Substitutions in an antibody Fv against a NIPSNAP domain-containing protein

The target, a NIPSNAP domain-containing protein from Gammaproteobacteria: MKQLRIYTLKDKNTAETYFHHHWPKHLISLPKFGIFINNVYLGTDDQASQVIAIVTLPDGCDPHALNQEYMRSEEFKADMEGFDISGIIRVEEISLETTLF

The starting Fv, numbered sequentially along each chain: VH: EVQLQESGPSLVKPSQTLSLTCSVTGDFHTYILWSWIRKFPGNKLEYMGYIFADVITGYHPSLKSRISITRDTSKNQYYLQLNSVTTEDTATYYCASGSLEVWGAGTTVTVSS VL: DIVLTQSPATLSVTPGDSVSLSCRASQSVGTYLHWYQQKSHESPRLLIKYVSELQSGIPSRFSGSGSGTDFTLSINSVETEDFGMYFCQQDNKQPHTFGGGTKLEIK

All structures and binding outcomes here are computed predictions, not laboratory measurements.

1. In CDR-H2, heavy D54 grazes the target's H64 and Q68, while heavy I56 rests against its F76 and I85. Would dropping heavy D54G/I56T from the panel mean missing a better binder? Result: No, predicted binding declines, and the starting design remains the current lead. The candidate has no reliable pose. Threonine probably covers the hydrophobic patch less well, and glycine may loosen the loop, but their effects cannot be separated.

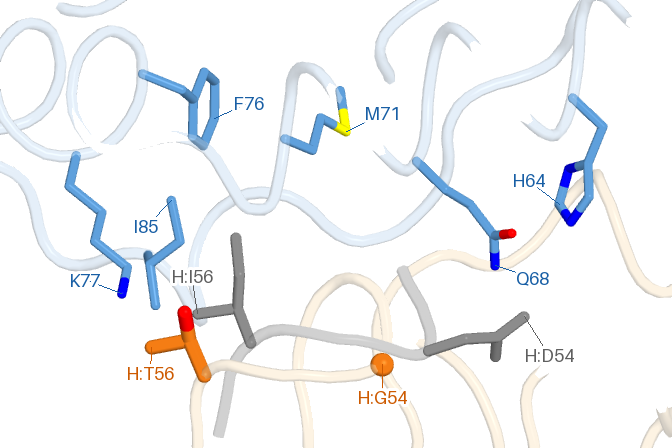
Heavy D54G/I56T near target H64, Q68, F76 and I85, with old side chains in gray, new ones in orange and target residues in blue. Here and below, any dashes link polar atoms that lie close in one sampled model; the discussion ignores those that don't recur across predictions.

2. Light Y32 in CDR-L1 lies against the target loop at K10 and D11, hydrogen-bonding to D11. Light H96 in CDR-L3 just reaches target D84 and S86. Does light Y32Q/H96Y increase predicted binding, decrease it or leave it unchanged? Result: It increases it, and both substitutions enter the current lead. Light Q32 keeps the D11 bond, and the longer light Y96 forms one to S86. Heavy T30 gains a backbone bond to target V91 and contact with E92, while heavy Y31 meets R90. The added polar contacts plausibly help.

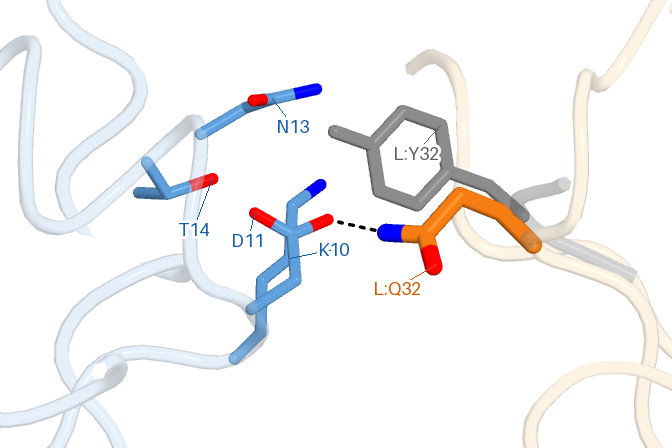
Light Y32Q beside target K10 and D11.

3. In CDR-H2, heavy Y50 contacts target I85 and S86, and heavy F52 nestles against M71, I85 and I88. Does heavy Y50F/F52I make a better predicted binder? Result: No, a far worse one, and neither substitution is kept. No convincing pose emerges. Isoleucine may be a poor replacement for a broad ring on this hydrophobic surface, though losing the tyrosine hydroxyl could also matter.

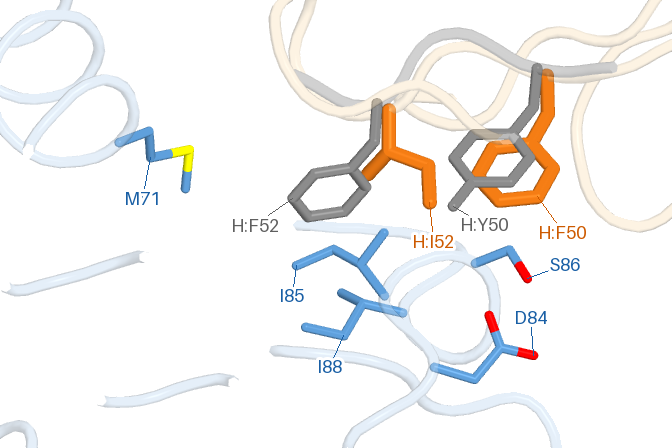
Heavy Y50F/F52I laid onto the earlier design's pose, near target M71, I85, S86 and I88.

4. Heavy Y50 sits against target I85 and S86, and light Y50 in CDR-L2 hydrogen-bonds to the backbone of target K10. Is heavy Y50H/light Y50N a predicted gain or loss for binding? Result: Seemingly neither, so the current lead stands. Heavy H50 only brushes S86, and light N50 is similarly tenuous at K10 and D11. Light D91 gains a salt bridge to K10, and light Q94 trades its bond to S86 for one to D84. These shifts may offset the thinner contacts.

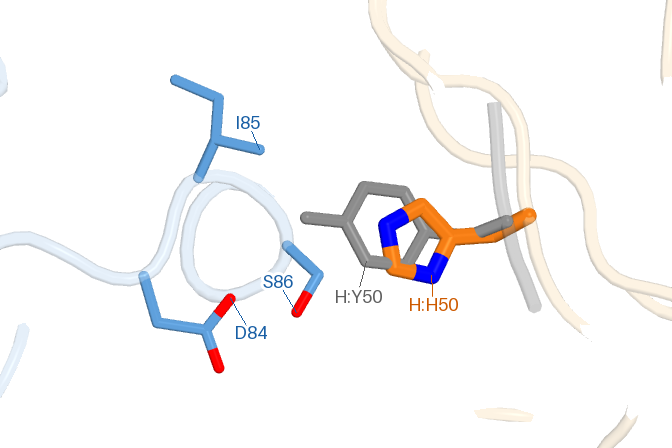
Heavy Y50H near target D84, I85 and S86.

5. Light V29 in CDR-L1 has no lasting contact with the target, and light N92 in CDR-L3 grazes K10. Could light V29I/N92D give a tighter hold? Result: No, the modelled hold stays similar, and the pair is set aside. Light I29 remains away from the target, and light D92 still scarcely meets K10. An acid near a lysine looks attractive, but no salt bridge appears.

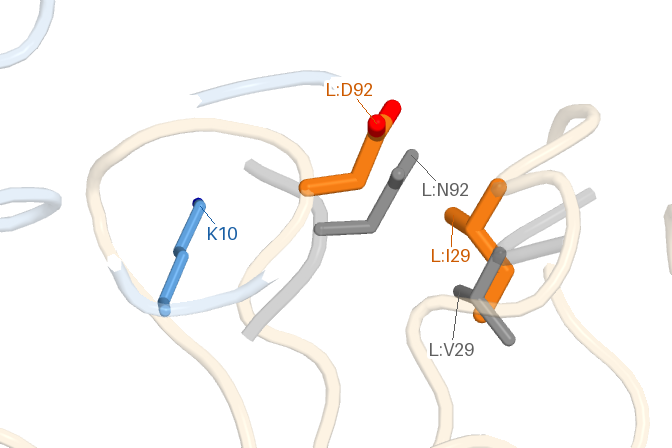
Light V29I/N92D with target K10.

6. In CDR-H1, heavy T30 makes a backbone hydrogen bond with target V91 and touches E92. Heavy I32 lies along I88 to V91, where the target enters a strand. Would leaving out heavy T30Q/I32L forfeit a better binder? Result: No, predicted binding falls sharply, and the current lead stays. The candidate cannot be placed with confidence. Both original residues are beta-branched, which suits an extended backbone, so replacing them together may upset the fit along the strand.

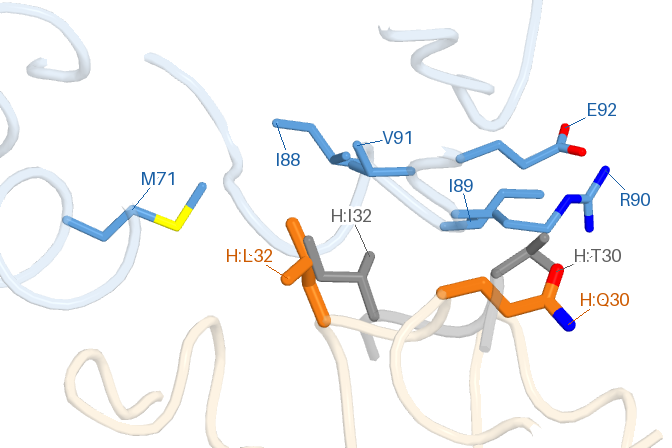
Heavy T30Q/I32L along target I88 to E92.

7. Heavy F52 presses on target M71, I85 and I88. How should the predicted effect of heavy F52R on binding be classified? Result: Greatly decreased, with no dependable pose, so phenylalanine stays. This single substitution shows that the position matters in its own right. A flexible, charged arginine probably fits badly among hydrophobic side chains that offer its charge no partner.

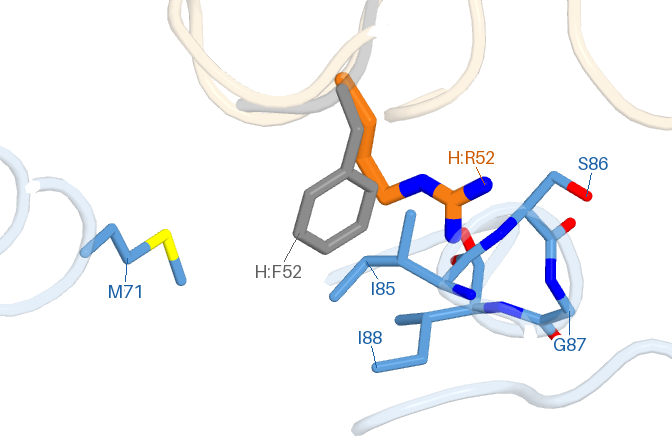
Heavy F52R laid onto the earlier design's pose, near target M71, I85 and I88.

8. Light Y50 hydrogen-bonds to the backbone of target K10, and light Y96 to target S86. Does light Y50F/Y96L improve the binder? Result: No, it is predicted to be about the same, and is not carried forward. Light F50 leans on D11, while light L96 has no persistent target contact. Both hydrogen bonds vanish at little apparent cost, suggesting that neither is essential in this design.

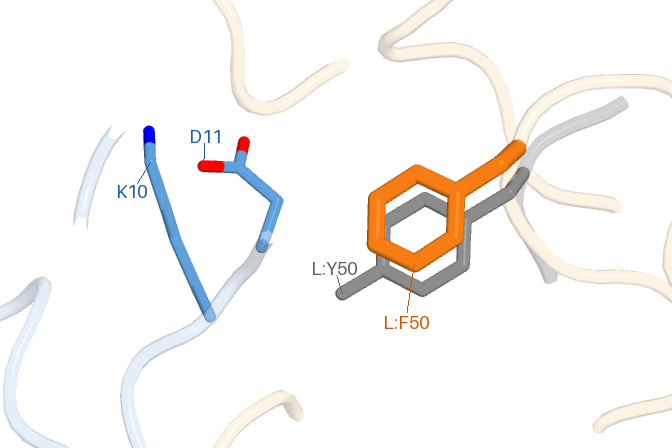
Light Y50F beside target K10 and D11.

9. In CDR-H2, heavy A53 contacts target M71, and heavy D54 skims H64 and Q68, all helical residues. Would heavy A53V/D54N be a gain or a loss? Result: Seemingly a large loss in predicted binding, leaving the current lead in place. No credible pose is found. Valine may crowd M71, or the loop may need the acidic side chain; the pair does not distinguish these explanations.

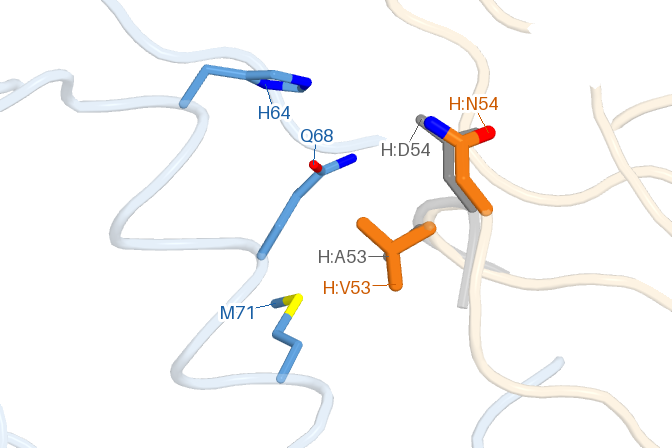
Heavy A53V/D54N near target H64, Q68 and M71.

10. Heavy W34, at the end of CDR-H1, makes no sustained contact with the target. Could heavy W34R tighten the binder's hold? Result: Yes, the predicted hold is much tighter, and this becomes the current lead. Heavy R34 makes no steady contact either, so direct interactions do not explain the gain. Heavy H29 now meets target R90 and hydrogen-bonds to E92, while heavy T30 loses its links to V91 and E92, and heavy Y31 leaves R90. The substitution may act by repositioning the loop.

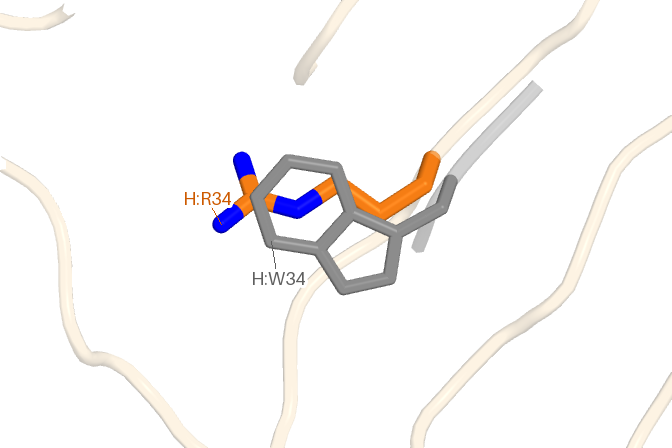
Heavy W34R, with no target residue close enough to be drawn.

11. Heavy H29 lies against target R90 and E92, hydrogen-bonding to the latter, and heavy I32 touches R90. Would skipping heavy H29N/I32V mean missing a better binder? Result: Yes, it is predicted to bind better, and both substitutions join the current lead. Heavy N29 bonds to the backbone of V91, heavy V32 keeps the R90 contact, and heavy D27 gains a salt bridge to R90. The smaller side chains may let CDR-H1 settle more closely along the strand.

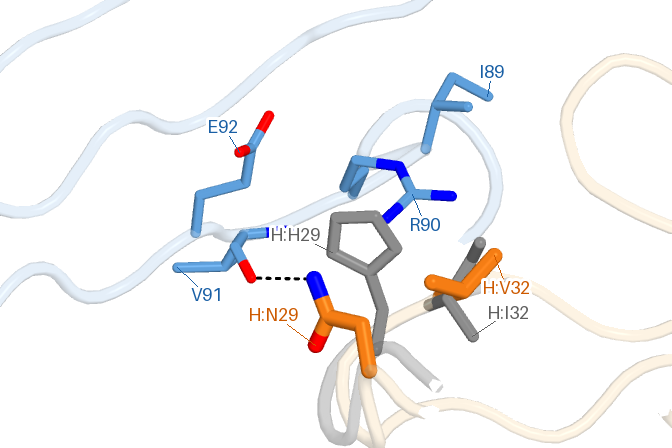
Heavy H29N/I32V along target I89, R90, V91 and E92.

12. Heavy V32 rests on target R90, and heavy S99 in CDR-H3 just reaches K10 and I89. Is predicted binding increased, decreased or unchanged by heavy V32Q/S99N? Result: Sharply decreased, so the pair is discarded. Heavy Q32 still touches R90, heavy N99 meets I89, and heavy F52 adds contacts with I85 and V91. However, heavy Y31 loses its backbone bond with V91, and heavy D54 its bond to Q68. The larger side chains probably displace the loops, costing more than the extra packing returns.

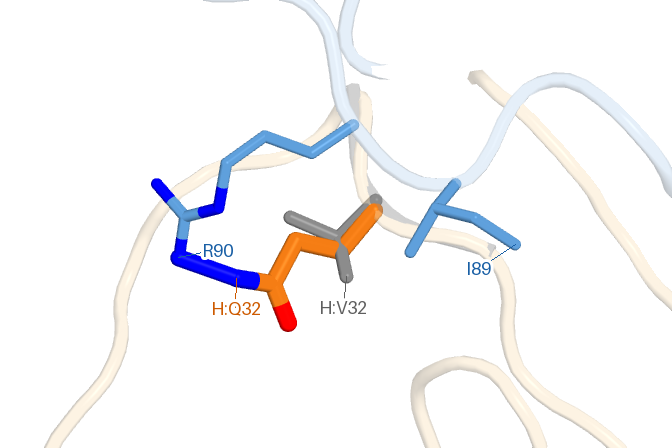
Heavy V32Q beside target I89 and R90.

13. Heavy T30 now brushes target H64, and heavy D54 hydrogen-bonds to Q68. Does heavy T30P/D54E make a better binder? Result: No, predicted binding is about level, and the current lead is retained. Heavy P30 sits against H64, and the longer heavy E54 bonds to both H64 and Q68. This helical face seems to accept either acid, though the added contacts bring no clear benefit.

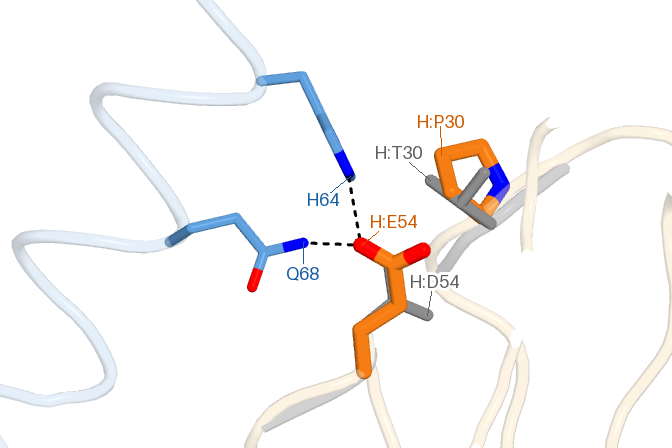
Heavy T30P/D54E near target H64 and Q68.

14. Heavy G98 in CDR-H3 is only marginally in contact with target I89. Light Y50 bonds to the backbone of K10 and leans on D11. Is heavy G98E/light Y50R a gain or a loss? Result: Seemingly a gain in predicted binding, and both substitutions pass into the current lead. Heavy E98 lies against I89 and forms a salt bridge with R90. Light R50 preserves the K10 bond, while light Q32 picks up packing against D11. The new charge pair is a plausible cause, although neither substitution is tested alone.

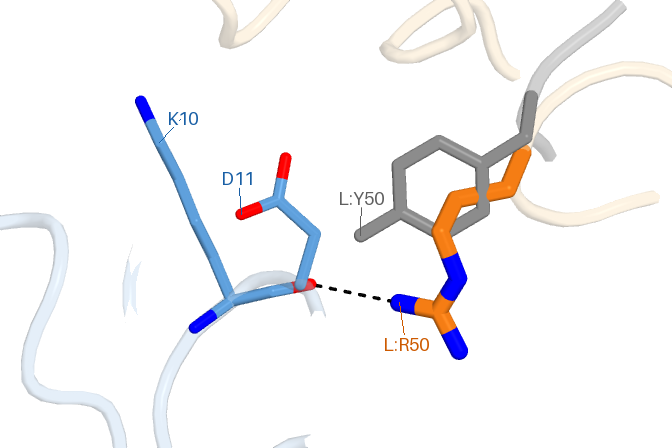
Light Y50R beside target K10 and D11.

15. Heavy N29 hydrogen-bonds to the backbone of target V91, and heavy Y50 contacts S86. Could heavy N29G/Y50L strengthen the hold? Result: No, the modelled hold is much looser, and neither is adopted. Heavy G29 only skims R90 and V91, while heavy L50 still meets S86. Light Q94 gains a bond to D84, but heavy I56 loses contact with M71 and light Q32 its packing on D11. Removing the asparagine's link to the strand probably contributes, as may losing the ring at heavy 50.

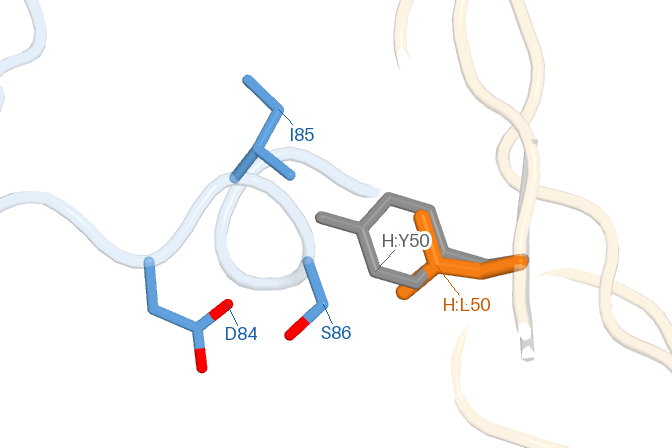
Heavy Y50L near target D84, I85 and S86.

16. Heavy Y31 hydrogen-bonds to target H64 and N67, lies against N67, M71, V91 and E93, and pairs its backbone with V91. Heavy F52 contacts I88. Would omitting heavy Y31L/F52V sacrifice a better binder? Result: No, predicted binding drops steeply, so both aromatics stay. Heavy L31 keeps the strand contacts but loses those with the helix, and heavy V52 hardly reaches I85 and I88. The smaller side chains seem unable to span these surfaces.

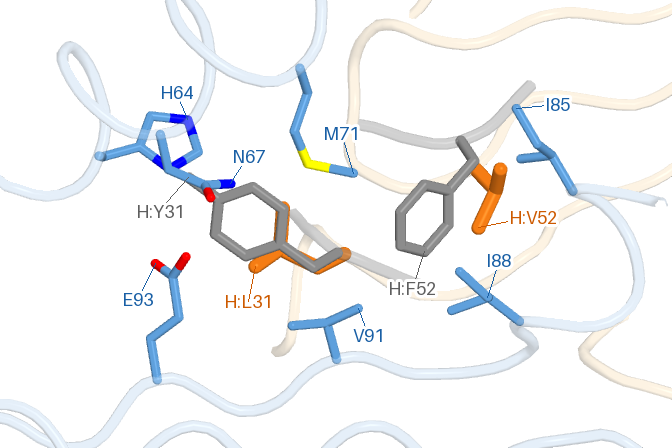
Heavy Y31L/F52V among target H64, N67, M71, I88, V91 and E93.

17. Heavy D54 hydrogen-bonds to target Q68, and the backbone of light N92 bonds to K10. Which way, if either, does heavy D54G/light N92D move predicted binding? Result: It decreases, and the current lead stands. Light D92 keeps its bond, but heavy G54 loses steady target contact. Heavy I56 leaves M71, and heavy R34 comes near the like-charged target R90. D54G is the likelier cause, since it appears in an earlier loss and N92D in a neutral pair.

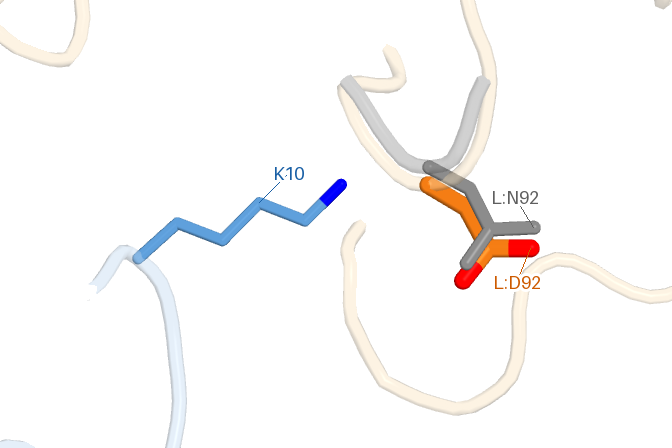
Light N92D beside target K10.

18. Heavy Y50 rests on target S86, and heavy F52 on I88. Does heavy Y50F/F52G yield a better predicted binder? Result: No, a far worse one, with no trustworthy pose, and it is not kept. Glycine probably leaves the hydrophobic patch uncovered, in keeping with the losses whenever heavy F52 is replaced. The share due to Y50F remains unknown.

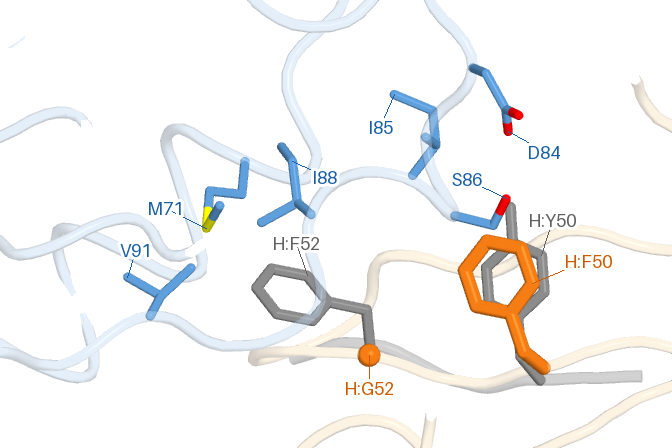
Heavy Y50F/F52G near target M71, I85, S86 and I88.

The best design overall is candidate 14, with a confidently modelled interface and far better predicted binding than the start. It carries heavy H29N/I32V/W34R/G98E and light Y32Q/Y50R/H96Y.

Its sequence: VH: EVQLQESGPSLVKPSQTLSLTCSVTGDFNTYVLRSWIRKFPGNKLEYMGYIFADVITGYHPSLKSRISITRDTSKNQYYLQLNSVTTEDTATYYCASESLEVWGAGTTVTVSS VL: DIVLTQSPATLSVTPGDSVSLSCRASQSVGTQLHWYQQKSHESPRLLIKRVSELQSGIPSRFSGSGSGTDFTLSINSVETEDFGMYFCQQDNKQPYTFGGGTKLEIK

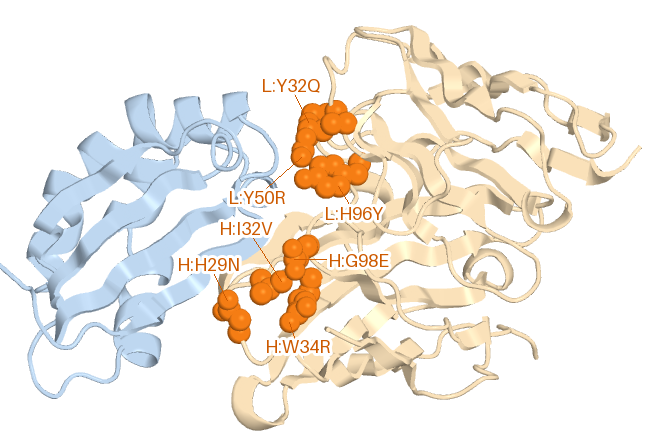
The final complex, with the target in pale blue, the binder in pale orange and side chains that differ from the start as orange spheres.

The predictions favor a binder that follows the target's I89 to E93 strand while covering the neighboring hydrophobic surface. Along the strand, they favor backbone pairing through heavy Y31 and L33, a hydrogen-bonding asparagine at heavy 29, a compact valine at heavy 32, and acids at heavy 27 and 98 facing target R90. Tyrosine at heavy 31 also reaches the helix at H64 and N67. Arginine is preferred to tryptophan at heavy 34, apparently for indirect reasons.

Against target M71, F76, I85 and I88, the favored arrangement is phenylalanine at heavy 52, a small alanine at 53 and hydrophobic residues at 55 and 56, with an acid at 54 toward Q68. Heavy 50 fares best with tyrosine or histidine. The light chain supplies polar contacts to target K10, D11 and S86 and seems more tolerant of change.

The predictions argue most firmly against replacing heavy F52. With less certainty, because these substitutions come in pairs, they also discourage glycine at heavy 29 or 54, leucine at heavy 31, and bulkier residues at heavy 32, 53 or 99.